User: What surface does this 87-residue minibinder cover on its target, a SpoIIAA-like protein from Bacillaceae?

Target: MLKKLNSSEANILEYEVTDGMSKAENDMLLRDLTQTMDKFGKVKLLVKLNDISVTEMEGFKERYIFAKEHLDKISKYAIVTDMKVAEAIQKVIDPITEMELKTFPPERENEARQWLR

Starting binder: MSAKEVVKEAKKLLDDPNATKREILKMYVKLLRVLEEEEEKGEDDDSEEEKRYKKENREIIAYFGFDLILSGVSLEQIEKAAKEVDN

The two are predicted to dock like this:
Amino acid sequence: MLKKLNSSEANILEYEVTDGMSKAENDMLLRDLTQTMDKFGKVKLLVKLNDISVTEMEGFKERYIFAKEHLDKISKYAIVTDMKVAEAIQKVIDPITEMELKTFPPERENEARQWLR
Amino acid sequence: MSAKEVVKEAKKLLDDPNATKREILKMYVKLLRVLEEEEEKGEDDDSEEEKRYKKENREIIAYFGFDLILSGVSLEQIEKAAKEVDN
């Protein structure tokens, strides 16, 4: 389930993902990002990850194509997730540090929001 | 494995409509391993072709990484894929 957070504003898009995304939710996320990029040029993104699931590769190719076309338009990327998931994410994304990317534990979610601002 | 070889393998996987989560995670680990090896060796004797594939490897890693984050990839899944690649 993907939920857009009420703290989203202007060029800052904030989401919570619980147990993956449906096709419709994935389409909405990509439309939100594209529309915000068209309006503001660049986007700052926050994603809160809850209850990591093994079922999430649906839409992988579509998101890959999106990243190929638009990743340079994401200026900051905050990931709010527990310590075990943060460690895994660091191993995955360390080589792609050309954007400003930070992980934050759930108890420091407000810190993540301040960092984007 | 060279940057050219891993990039070609990744593109073949991206064109496969039946690619599984396991295959995608293993491919990502392979891309990372090749990148790590290239950074240790440096760039001294690279041809222009090799430079292009090294750049393309980094781009593919970034695009996969963005998607894997949104997919909520767990530490257990990464460790399992890495073990399979290292064997």

Model: It covers a largely hydrophobic surface between two target helices, one bearing F60, Y64, L71 and the charged R63, the other I89, I93 and I96. Binder helix 3 supplies most contacts. Every structure and binding effect here, however believable, is computed rather than measured.

User: Each candidate builds on the incumbent, the best design so far. What does D67K do? In helix 3, D67 touches target F60 and forms a salt bridge with R63.

Model: It underperforms in silico. No reliable pose emerges, but lysine probably repels target R63.

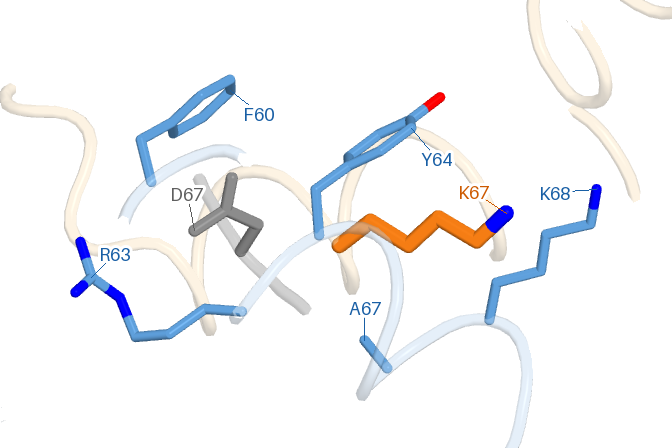
D67K, with the old side chain gray, the new one orange, and target residues including F60 and R63 blue. Each close-up shows one of several predicted models, with close polar atoms joined by dashes; a bond that most other predictions lack is treated as absent in the text.

User: And E39L, in helix 2, where glutamate has no stable target contact?

Model: The predicted effect is strongly negative. The binder's placement becomes uncertain, and contacts don't explain why.

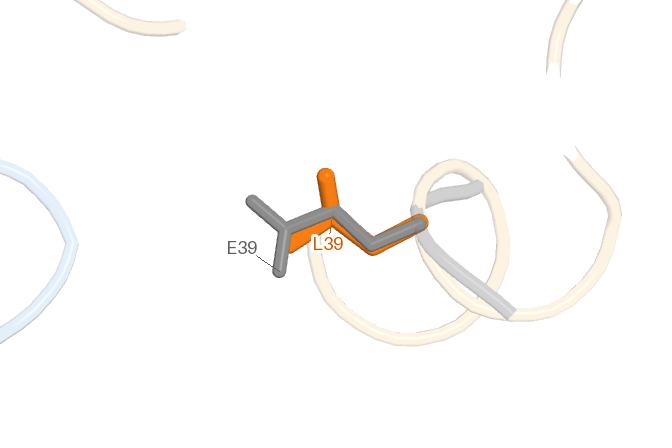
E39L overlaid on the earlier pose, with no target residue near enough to draw.

User: What about L14V with K21A? L14 in helix 1 contacts target K61 and Y64; K21 in helix 2 touches target V54 and M57.

Model: This candidate outperforms the start in silico and becomes the incumbent. V14 meets target F60 and Y64, and A21 meets E56 and M57. Smaller side chains may fit more easily, though either mutation could be responsible.

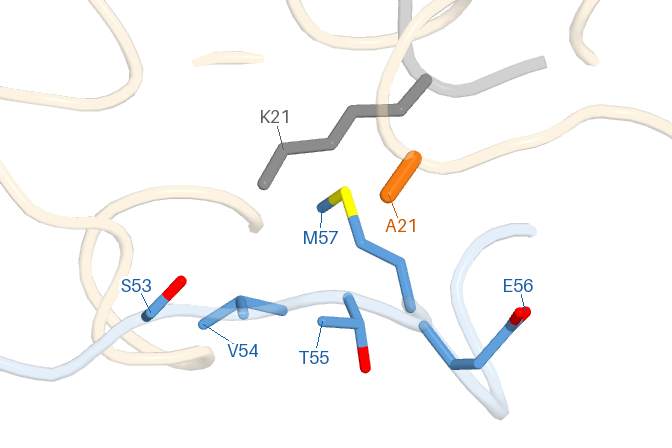
K21A beside target V54, E56 and M57.

User: Suppose D67N removes the charge paired with target R63?

Model: Predicted binding is essentially unchanged, so the incumbent stays. Asparagine hydrogen-bonds to target R63 and the F60 backbone, plausibly compensating for the salt bridge.

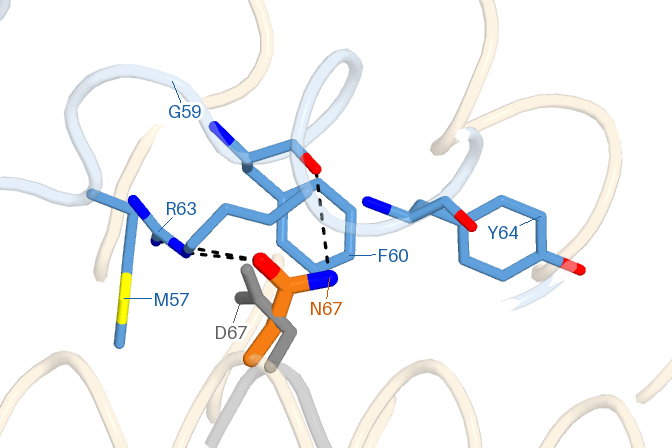
D67N near target F60 and R63.

User: How about E59L with G72L? E59 in helix 3 grazes target I96, and loop residue G72 skims target L49, I52 and V54.

Model: The calculation strongly disfavors the pair and gives no dependable pose. Leucine might crowd the loop or restrict a turn that glycine allows, but neither mutation is isolated.

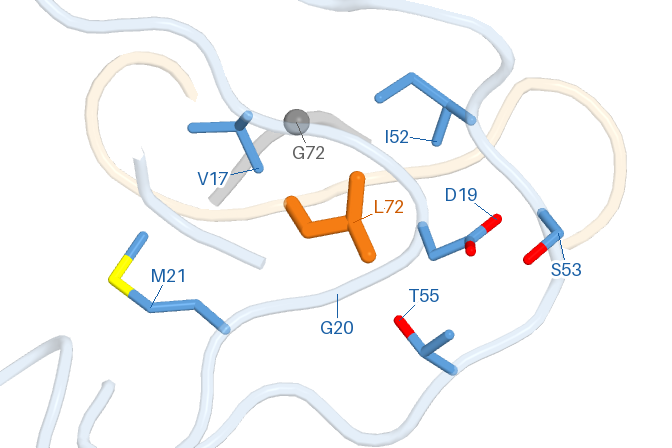
G72L near target M21, I52 and T55.

User: And Y63W with Q77M? Y63 in helix 3 lies against target Y64, A67, K68 and L71; Q77 in helix 4 hydrogen-bonds to the target's V54 backbone.

Model: Together they are predicted to weaken binding. Tryptophan misses target L71, while methionine touches S53 and V54 without the hydrogen bond. Either loss could matter.

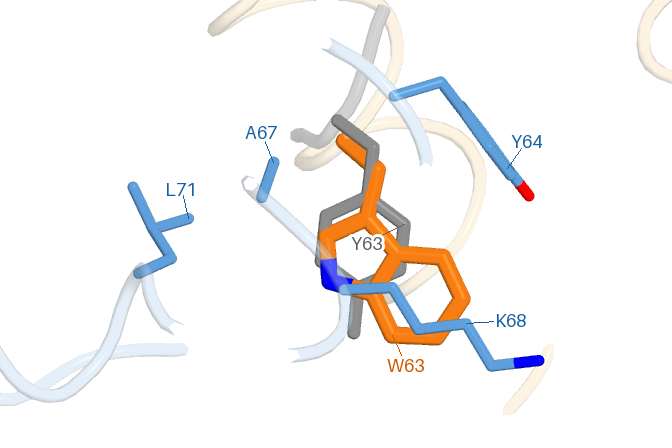
Y63W among target Y64, A67, K68 and L71.

User: What of D67Q with V73Y? D67 pairs with target R63, and loop residue V73 rests on target V54.

Model: The candidate underperforms badly in silico, with no trustworthy pose. Both side chains grow, so crowding is one possibility.

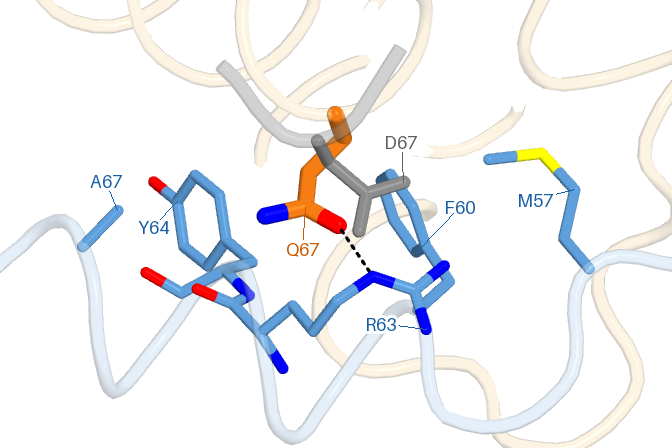
D67Q beside target M57, F60 and R63.

User: What happens with R58K, where the helix 3 arginine leans on target I96?

Model: The predicted effect is positive, and K58 is carried forward. Lysine keeps both the charge and that contact, so the contacts leave the gain unexplained.

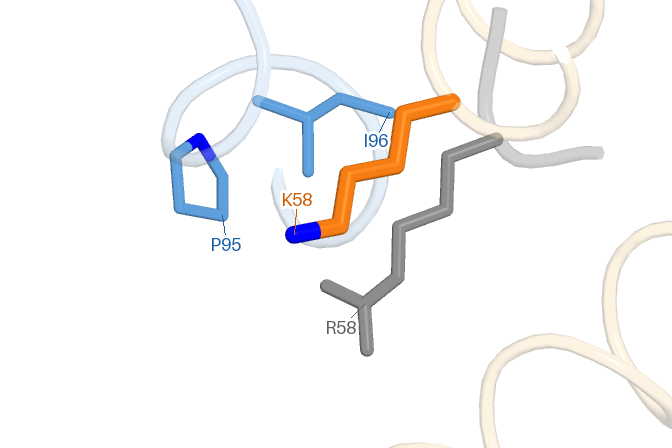
R58K beside target P95 and I96.

User: With K58 in place, how does D67N fare at the salt bridge to target R63?

Model: The calculation finds it about level with the incumbent, which stays. Hydrogen bonds to target R63 and the F60 backbone again seem to substitute.

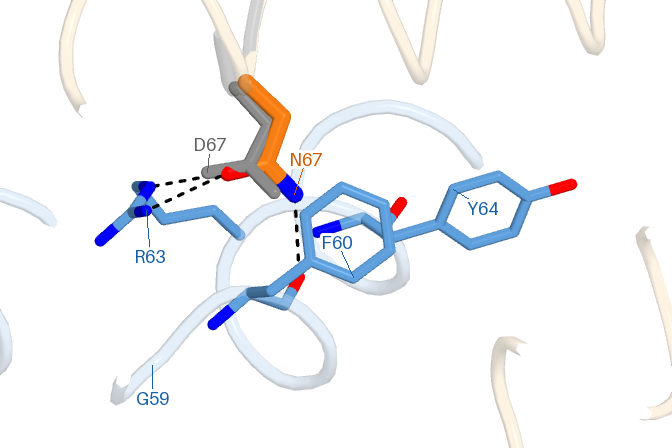
D67N with target F60, R63 and Y64.

User: And V14I with Y63R? V14 touches target F60 and Y64, while Y63 spans target Y64, A67, K68 and L71.

Model: This is predicted to weaken binding greatly. No clear pose forms. Arginine replaces an aromatic ring with a positive charge near target K68, a plausible penalty, though isoleucine may contribute.

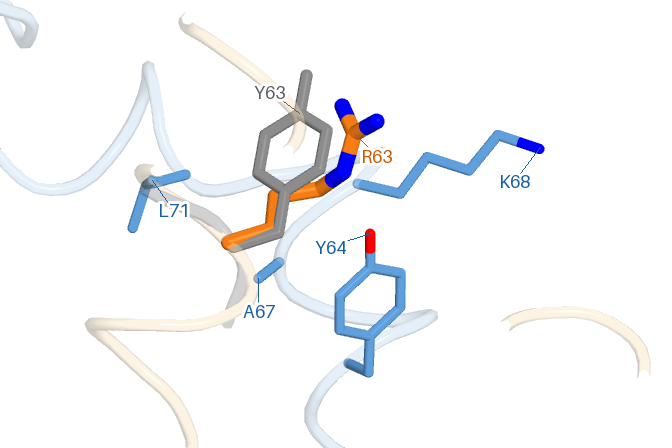
Y63R near target Y64, K68 and L71.

User: What about V14Q with L25M? V14 sits on target F60 and Y64, and L25 in helix 2 on target M57.

Model: The pair is heavily disfavored by the calculation, and its placement is unresolved. Polar glutamine may suit the aromatic patch poorly; methionine's share is unknown.

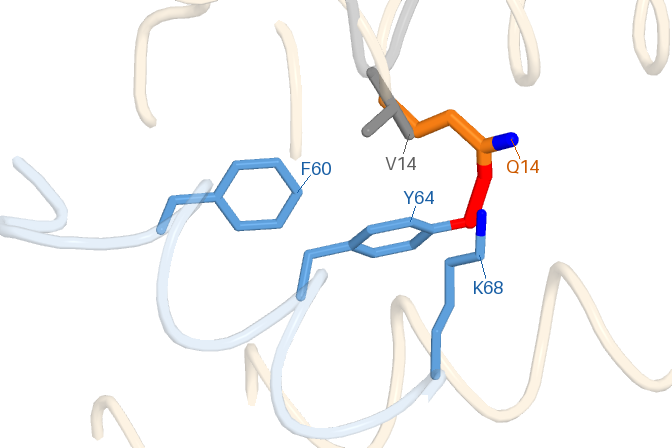
V14Q near target F60, Y64 and K68.

User: How do P17D and S71Y fare? Loop residue P17 has no lasting target contact, and S71 in helix 3 touches target M57.

Model: They underperform in silico. D17 finds no steady partner, while tyrosine reaches target M21, E56, M57 and R63 and hydrogen-bonds to the E58 backbone. Binder L70 loses target R63, so the ring may gain contacts at its neighbors' expense.

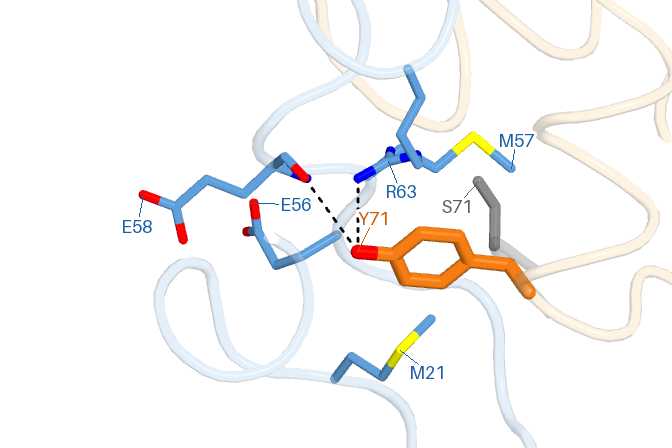
S71Y among target M21, M57, E58 and R63.

User: And N18Q with F66L? Loop residue N18 lacks a steady contact; binder F66 in helix 3 meets the target's F66, A67, L71, I74 and Y77.

Model: The calculation favors this candidate, making it the incumbent. L66 contacts target L71, Y77, I93 and M99, while Q18 remains unengaged. Leucine may fit this hydrophobic pocket better, though a loop effect cannot be excluded.

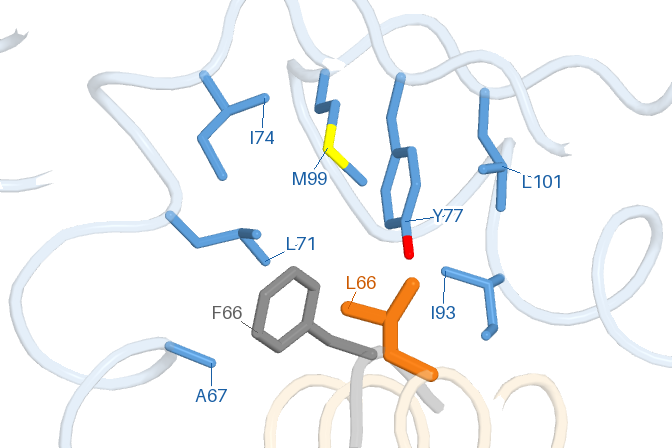
F66L among target L71, Y77, I93 and M99.

User: What about A62L with I78L? A62 in helix 3 touches target I93, and I78 in helix 4 touches target V85.

Model: They are predicted to strengthen binding, and both are kept. L62 reaches target L71, I93 and T97, while L78 only brushes V85 and A88. Filling space beside binder L66 is a plausible reason, but the two effects aren't separated.

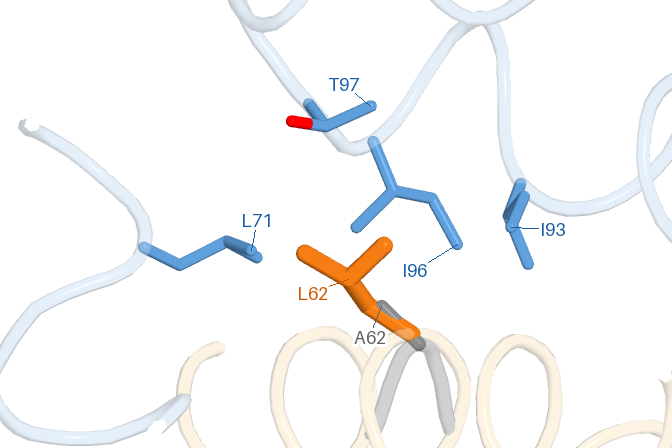
A62L beside target L71, I93 and T97.

User: And I24F with D67V? I24 in helix 2 and D67 both touch target M57 and F60, and D67 pairs with target R63.

Model: The predicted effect is sharply negative. F24 keeps the same partners; valine touches target F60 and R63 but offers neither charge nor side-chain hydrogen bonds. That loss may be costly, as may phenylalanine's bulk.

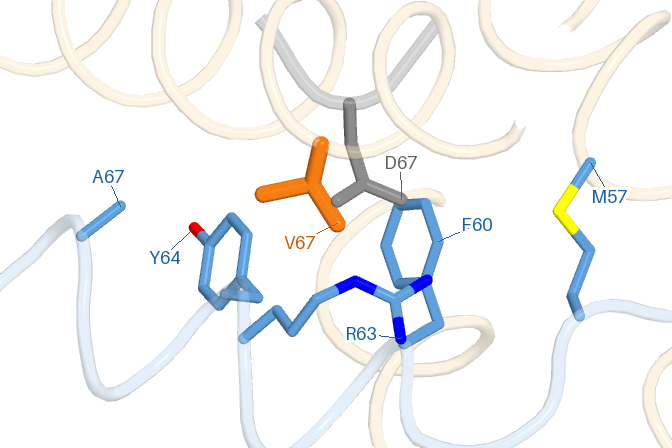
D67V near target M57, F60 and R63.

User: What does D67N do in this incumbent, where aspartate still pairs with target R63?

Model: Here it underperforms severely in silico. Asparagine makes its earlier hydrogen bonds, but the pose shifts, and binder V14, L32 and I60 lose target F60, V92 and Y64, respectively. The repacked interface may depend more on the salt bridge.

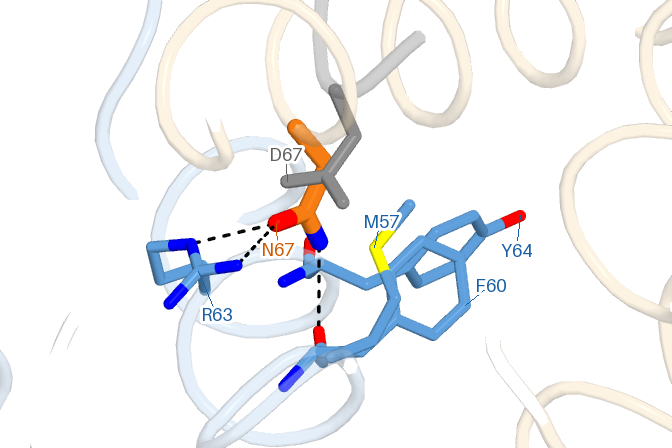
D67N among target M57, F60, R63 and Y64.

User: How about Y63V with I69M? Y63 covers target Y64, A67, K68 and L71; I69, also in helix 3, meets target I79, A86 and I89.

Model: The calculation strongly disfavors them. Valine falls short of target L71, which binder L66 also loses, and methionine trades target A86 for V85. Looser packing around L71 may be part of the cost.

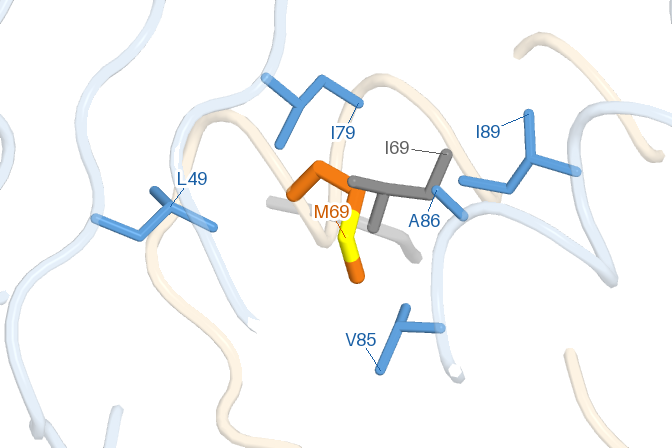
I69M near target I79, V85, A86 and I89.

User: And K58R with I61T? In helix 3, K58 now just grazes target I96, while I61 rests against it.

Model: The predicted effect is neutral, and the incumbent stands. Both positions keep much the same contact with target I96, suggesting some tolerance here.

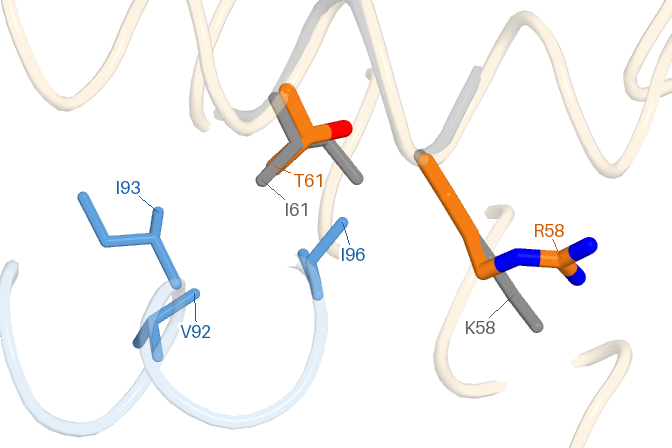
K58R and I61T near target V92, I93 and I96.

User: Which design is best overall?

Model: The one carrying L14V, N18Q, K21A, R58K, A62L, F66L and I78L, which far outperforms the start in silico and has a confidently predicted interface.

Final binder: MSAKEVVKEAKKLVDDPQATAREILKMYVKLLRVLEEEEEKGEDDDSEEEKRYKKENKEIILYFGLDLILSGVSLEQLEKAAKEVDN

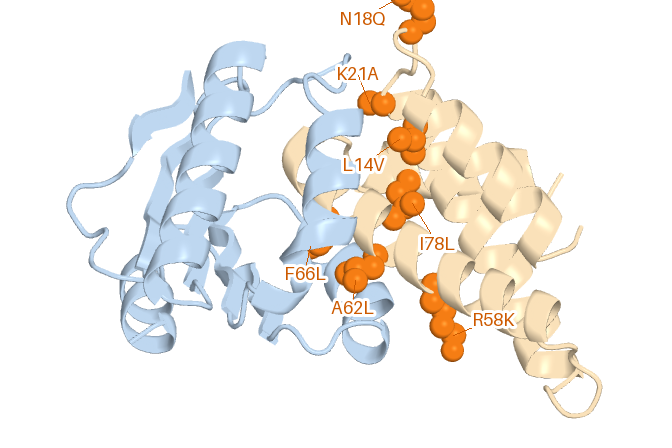
The whole final complex, with the target pale blue, the binder pale orange and the changed side chains as orange spheres.

User: What does this target want from a binder?

Model: The predictions favor a mostly hydrophobic helix 3. That means leucines at binder 62 and 66 against target L71 and I93, tyrosine at 63 along target Y64 and L71, phenylalanine at 64 on target F60 and Y64, and isoleucine at 69 against target I79 and I89. Alongside, they favor compact residues at binder 14 and 21, facing the target's aromatic patch and M57. Most of these preferences come from paired mutations, and F64 rests on contacts alone.

They also favor aspartate at binder 67, opposite target R63. Asparagine matches it in earlier designs but not after repacking, so a tolerated swap needs rechecking as its surroundings change. The calculations argue against lysine at 67 and, with the caveat of paired mutations, against glutamine or valine there, replacing Y63, glutamine at 14, and added bulk at 71 to 73. They also favor keeping binder E39, even though it has no steady contact with the target.